Scientist: An exposed phenylalanine sits among arginines and glutamines on the strands and loops of this site in Tsr0549, a Thermosynechococcus protein.

The target sequence is: MSIQLSKRRECGGTWVVDVDLGRSPTAEELATLAQRYGGRCRQFQQLVWLDLPSGRITASLRLSRLTMRLGDKTLEAAIIADLQQLAEGAVVTCGMDV

The starting antibody Fv, numbered sequentially along each chain, is: VH: QVQLKESGPGLVAPSQSLSITCTVSGFSLAESIVHWVRQPPGKGLEWLGVIHELDVPDYNSALMSRVSISKDNSKSQVFLKMKSLQTDDTAMYYCARLYVGEGPGSVYFDYWGQGTSVTVSS VL: QAVVTQESALTTSPGETVTLTCRSSTGAVTTSHYANWVQEKPDHLFTGLIGGTTNRVPGVPARFSGSLIGDKAALTITGAQTEDEAIYFCALGYDNTLVFGGGTKLTVL

Colleague: That residue is the target's F44. All structures and outcomes here are computed predictions, untested by experiment.

Scientist: What does heavy-chain D to S at position 58 do?

Colleague: It is expected to hurt. This CDR-H2 aspartate hydrogen-bonds to target Q46 and forms a salt bridge with target R62. Serine, shorter and uncharged, only grazes Q46, which probably explains the loss.

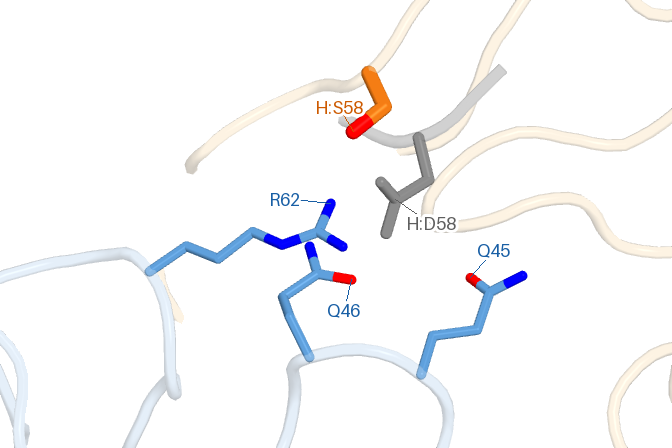
Heavy-chain D to S at position 58 near target Q46 and R62, with the old side chain gray, the new orange and the target blue. Dashes in these pictures mark polar contacts in a single prediction; only those that persist from model to model count as bonds in the text.

Scientist: And heavy-chain H to Y at position 52?

Colleague: Predicted binding is essentially unchanged. Both rings hydrogen-bond to target Q45 and rest against L47. Tyrosine adds packing on target Q45 and Q46 without evident benefit, so histidine stays.

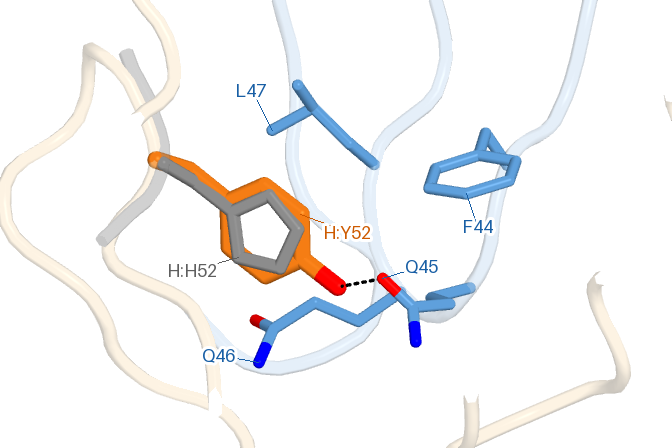
Heavy-chain H to Y at position 52, beside target Q45, Q46 and L47.

Scientist: What about heavy-chain G to S at position 103, in CDR-H3?

Colleague: That is predicted to improve binding and becomes the baseline. Glycine's backbone hydrogen bond to target R42 disappears, and serine makes no lasting contact. The benefit may be indirect: heavy-chain I33 and V100 now pack against target F44, and the light-chain D95 backbone bonds to target Q45.

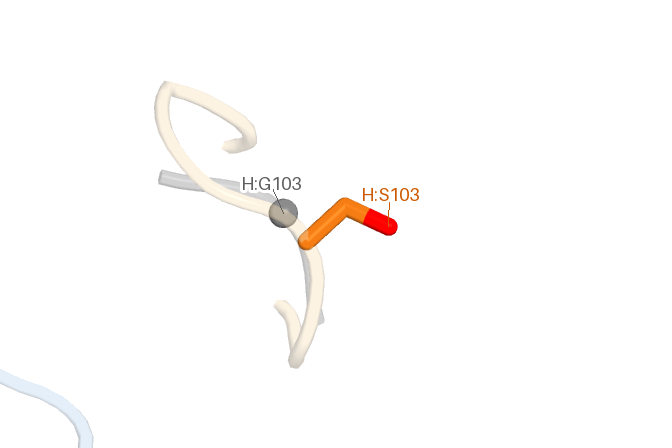
Heavy-chain G to S at position 103, with the old binder overlaid on the new pose.

Scientist: Heavy-chain A to R at position 30?

Colleague: This candidate is a poorer predicted binder. The CDR-H1 alanine only brushes target E10 and R69. Arginine lies against target R8, where like charges probably repel, and heavy-chain I33 and V100 lose touch with target F44.

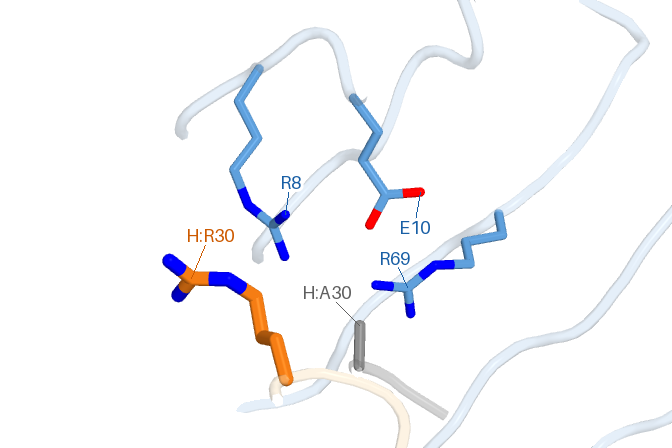
Heavy-chain A to R at position 30, near target R8, E10 and R69.

Scientist: How does heavy-chain H to Y at position 52 fare on this baseline?

Colleague: Here it is inferior by the score. Histidine now just packs on target L47. Tyrosine adds contacts with target Q45 and Q46, but heavy-chain I33 and V100 come off target F44. It may cost more now because it undoes packing the starting design lacks.

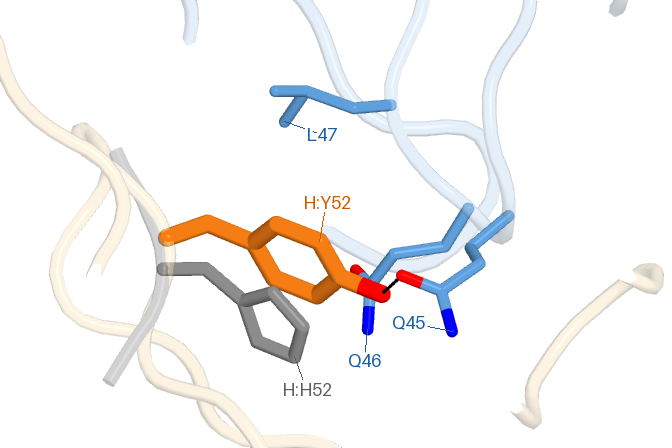
Heavy-chain H to Y at position 52, with target Q45, Q46 and L47.

Scientist: And heavy-chain A to Y at position 30?

Colleague: Predicted binding is sharply reduced. Tyrosine reaches target R8 and E10, which alanine hardly approaches, while heavy-chain I33 and V100 again leave target F44. Since both arginine and tyrosine do badly, bulk seems a likelier problem than charge alone.

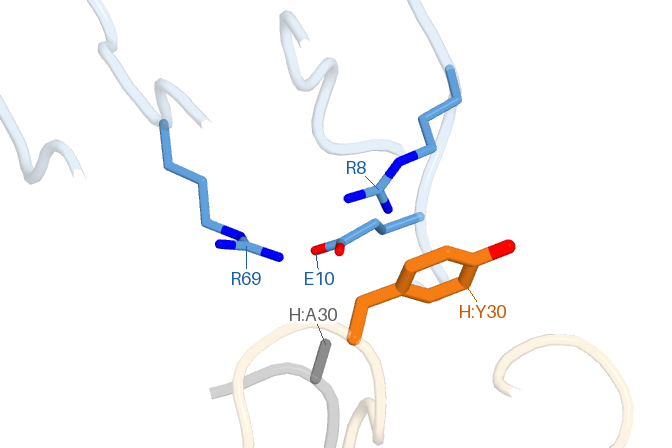
Heavy-chain A to Y at position 30, beside target R8, E10 and R69.

Scientist: What happens with heavy-chain L to Y at position 54?

Colleague: It is predicted to impair binding severely. Leucine nestles against target T58, A59 and L63, its backbone bonded to target R65. With tyrosine, the complex has no reliable predicted arrangement. The ring may be too large, but there are no dependable contacts to confirm that.

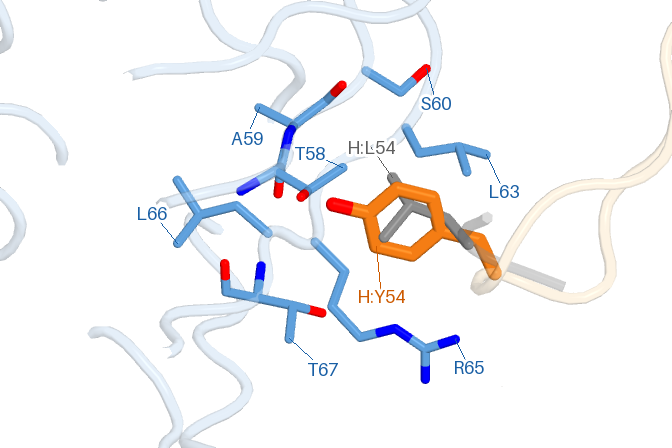
Heavy-chain L to Y at position 54, among target T58, A59, L63 and R65.

Scientist: Heavy-chain E to F at position 102?

Colleague: That is a much poorer predicted binder. Glutamate lies against target R42, though near the like-charged target D51. Phenylalanine instead touches target G55 and bonds through its backbone to target R40. Heavy-chain I33, V100 and V107 all lose target F44, suggesting that CDR-H3 is displaced.

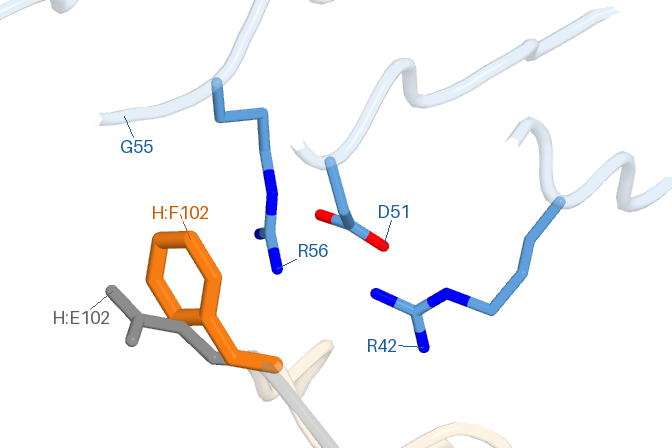
Heavy-chain E to F at position 102, overlaid near target R42, D51, G55 and R56.

Scientist: What about heavy-chain V to I at position 100?

Colleague: It is expected to hurt considerably. Valine touches both target F44 and W49. Isoleucine keeps W49 and gains a backbone bond to target R56, but loses F44, as do heavy-chain I33 and V107. Even one extra carbon seems to upset this cluster.

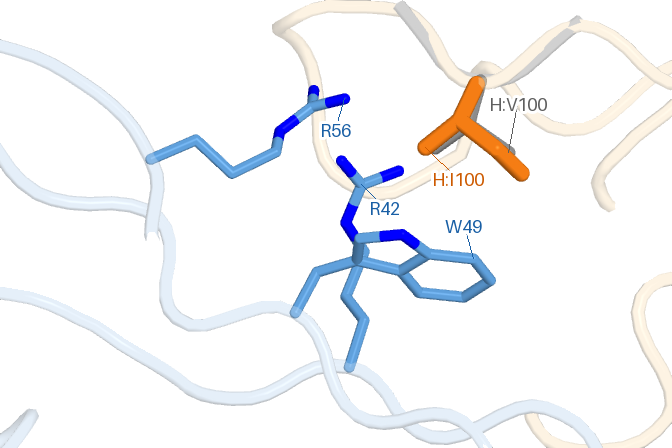
Heavy-chain V to I at position 100, overlaid near target R42, W49 and R56.

Scientist: And light-chain D to S at position 95, in CDR-L3?

Colleague: Predicted binding is reduced. Aspartate's backbone bonds to target Q45, whereas serine only skims Q45 and Q46, and heavy-chain packing on target F44 thins. Because the lost bond comes from the backbone, aspartate may act by shaping the loop.

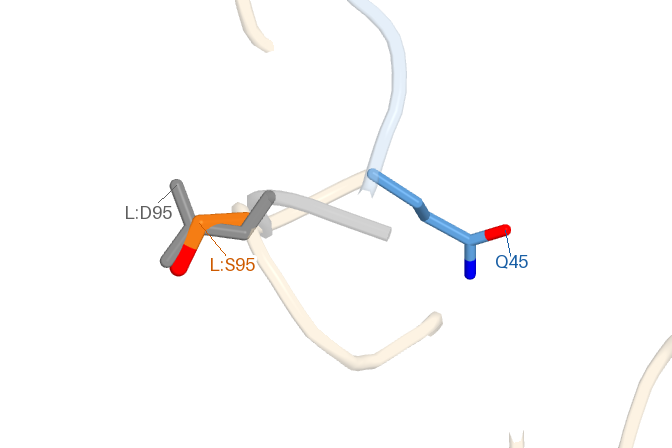
Light-chain D to S at position 95, overlaid beside target Q45.

Scientist: Heavy-chain V to T at position 107?

Colleague: The candidate is far inferior by the score. Both side chains pack on target F44, though heavy-chain I33 loses that contact. Threonine puts a hydroxyl in place of a methyl, plausibly a poor match for the nonpolar ring, but the contacts hardly explain so large a drop.

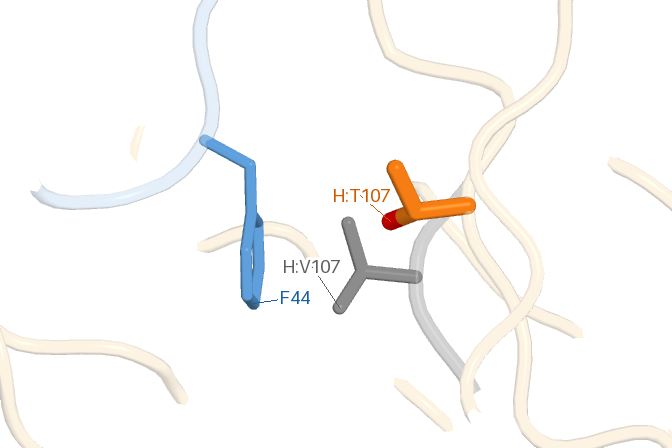
Heavy-chain V to T at position 107, against target F44.

Scientist: What does light-chain N to D at position 96 do?

Colleague: It is expected to help and is carried forward. Asparagine simply rests on target Q46. Aspartate also hydrogen-bonds to the Q46 backbone and forms a salt bridge with target R62, while heavy-chain E53 gains one with target R56. Any of these could contribute.

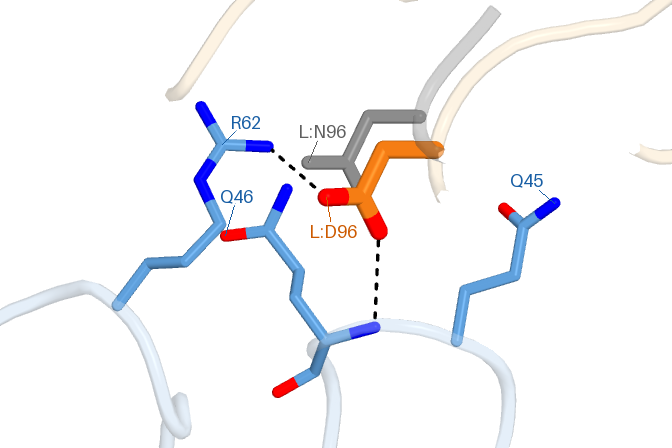
Light-chain N to D at position 96, near target Q45, Q46 and R62.

Scientist: And heavy-chain E to K at position 102?

Colleague: Predicted binding is greatly reduced. Lysine scarcely reaches target R42, where glutamate packs, and heavy-chain E31 and E53 lose their salt bridges to target R56. With phenylalanine also faring badly, an acid appears to suit this arginine-rich patch.

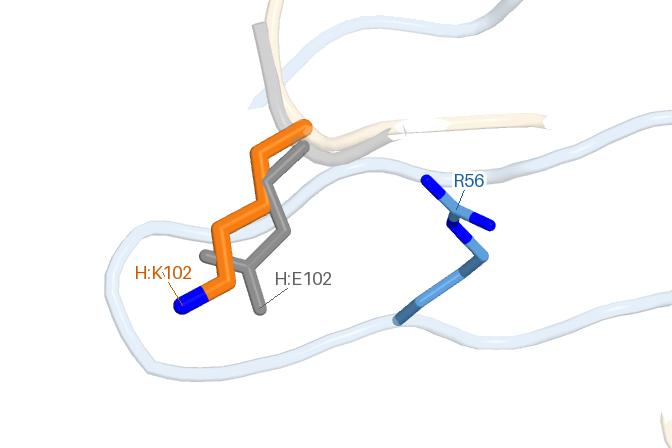
Heavy-chain E to K at position 102, overlaid near target R56.

Scientist: Heavy-chain S to E at position 103?

Colleague: The two are about level by the score, so serine remains. Neither holds a steady target contact. That fits the idea that replacing the flexible glycine matters more than which of these side chains replaces it.

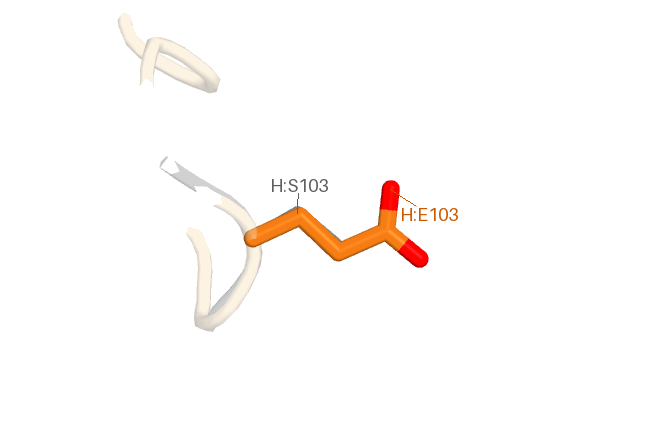
Heavy-chain S to E at position 103, with no target residue near enough to draw.

Scientist: What about light-chain L to F at position 98?

Colleague: This is a better predicted binder and becomes the baseline. Leucine has no consistent contact, while phenylalanine reaches target F44. The larger ring probably fills spare room beside its aromatic partner.

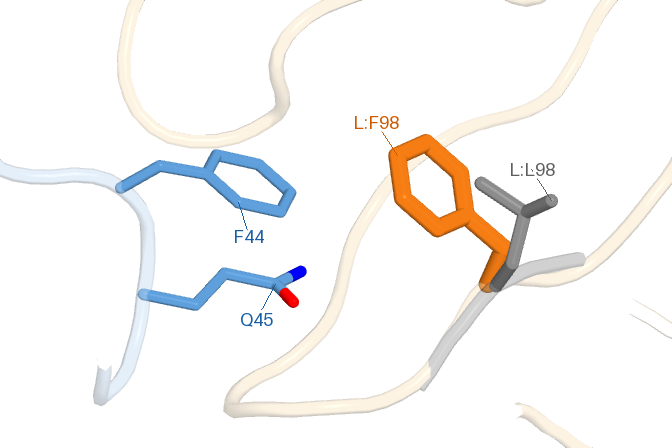
Light-chain L to F at position 98, beside target F44 and Q45.

Scientist: And light-chain D to L at position 96?

Colleague: That change is predicted to impair binding. Leucine still packs on target Q46 and R62, but forms neither the hydrogen bond nor the salt bridge. Light-chain T97 also loses its backbone bond to target Q45. Packing alone seems insufficient at this polar spot.

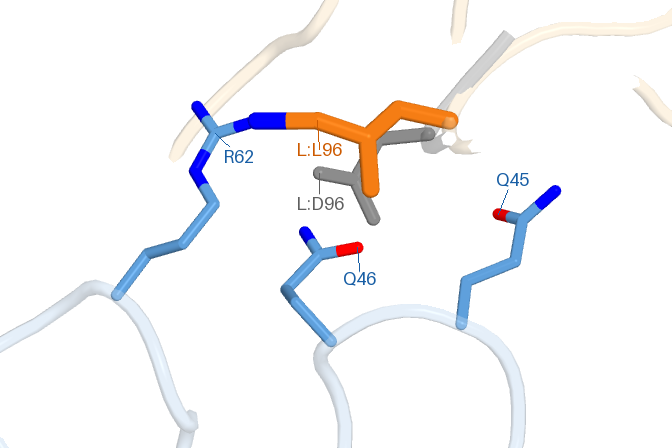
Light-chain D to L at position 96, near target Q45, Q46 and R62.

Scientist: Light-chain D to N at position 96?

Colleague: Predicted binding is about the same, and aspartate stays. Asparagine gives up the salt bridge to target R62 but, on this baseline, keeps the bond to the target Q46 backbone. That bond may therefore matter more than the charge.

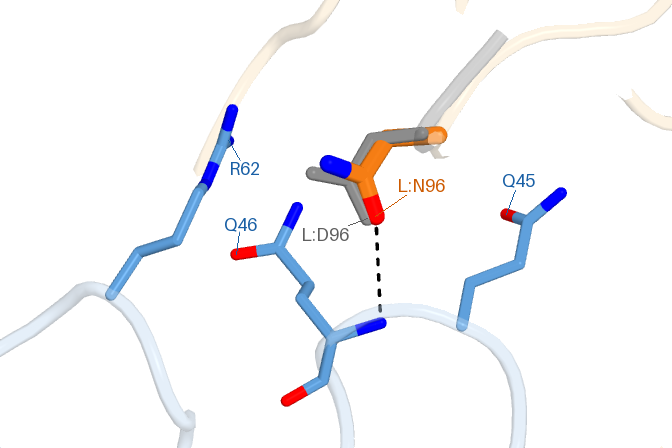
Light-chain D to N at position 96, with target Q45, Q46 and R62.

Scientist: Which design comes out best overall?

Colleague: The one combining heavy-chain G to S at position 103 with light-chain N to D at position 96 and L to F at position 98. It is a far better predicted binder than the start, with a confidently modelled interface.

Its sequence is: VH: QVQLKESGPGLVAPSQSLSITCTVSGFSLAESIVHWVRQPPGKGLEWLGVIHELDVPDYNSALMSRVSISKDNSKSQVFLKMKSLQTDDTAMYYCARLYVGESPGSVYFDYWGQGTSVTVSS VL: QAVVTQESALTTSPGETVTLTCRSSTGAVTTSHYANWVQEKPDHLFTGLIGGTTNRVPGVPARFSGSLIGDKAALTITGAQTEDEAIYFCALGYDDTFVFGGGTKLTVL

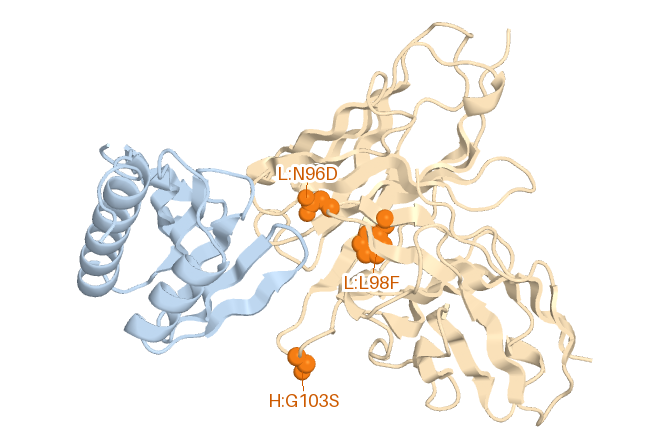
The final complex, with the target pale blue, the binder pale orange and the changed side chains as orange spheres.

Scientist: So what does this target want from a binder?

Colleague: The predictions favor a close-fitting nonpolar cluster around target F44: heavy-chain I33, L98, V100 and V107 with light-chain Y34 and F98. Heavy-chain L54 suits the patch around target L63.

Around that core, they favor acids facing arginines: heavy-chain E31 and E53 toward target R56 and R69, heavy-chain D58 toward target R62, and heavy-chain E102 beside target R42. On the light chain, they prefer aspartate at 95 and a hydrogen-bonding aspartate or asparagine at 96. Heavy-chain 103 does well with serine or glutamate.

They disfavor extra bulk at heavy-chain 30, 52, 54 and 100, a hydroxyl at heavy-chain 107, and lysine or phenylalanine at heavy-chain 102. Added contacts are not expected to help when they come at the cost of packing on target F44.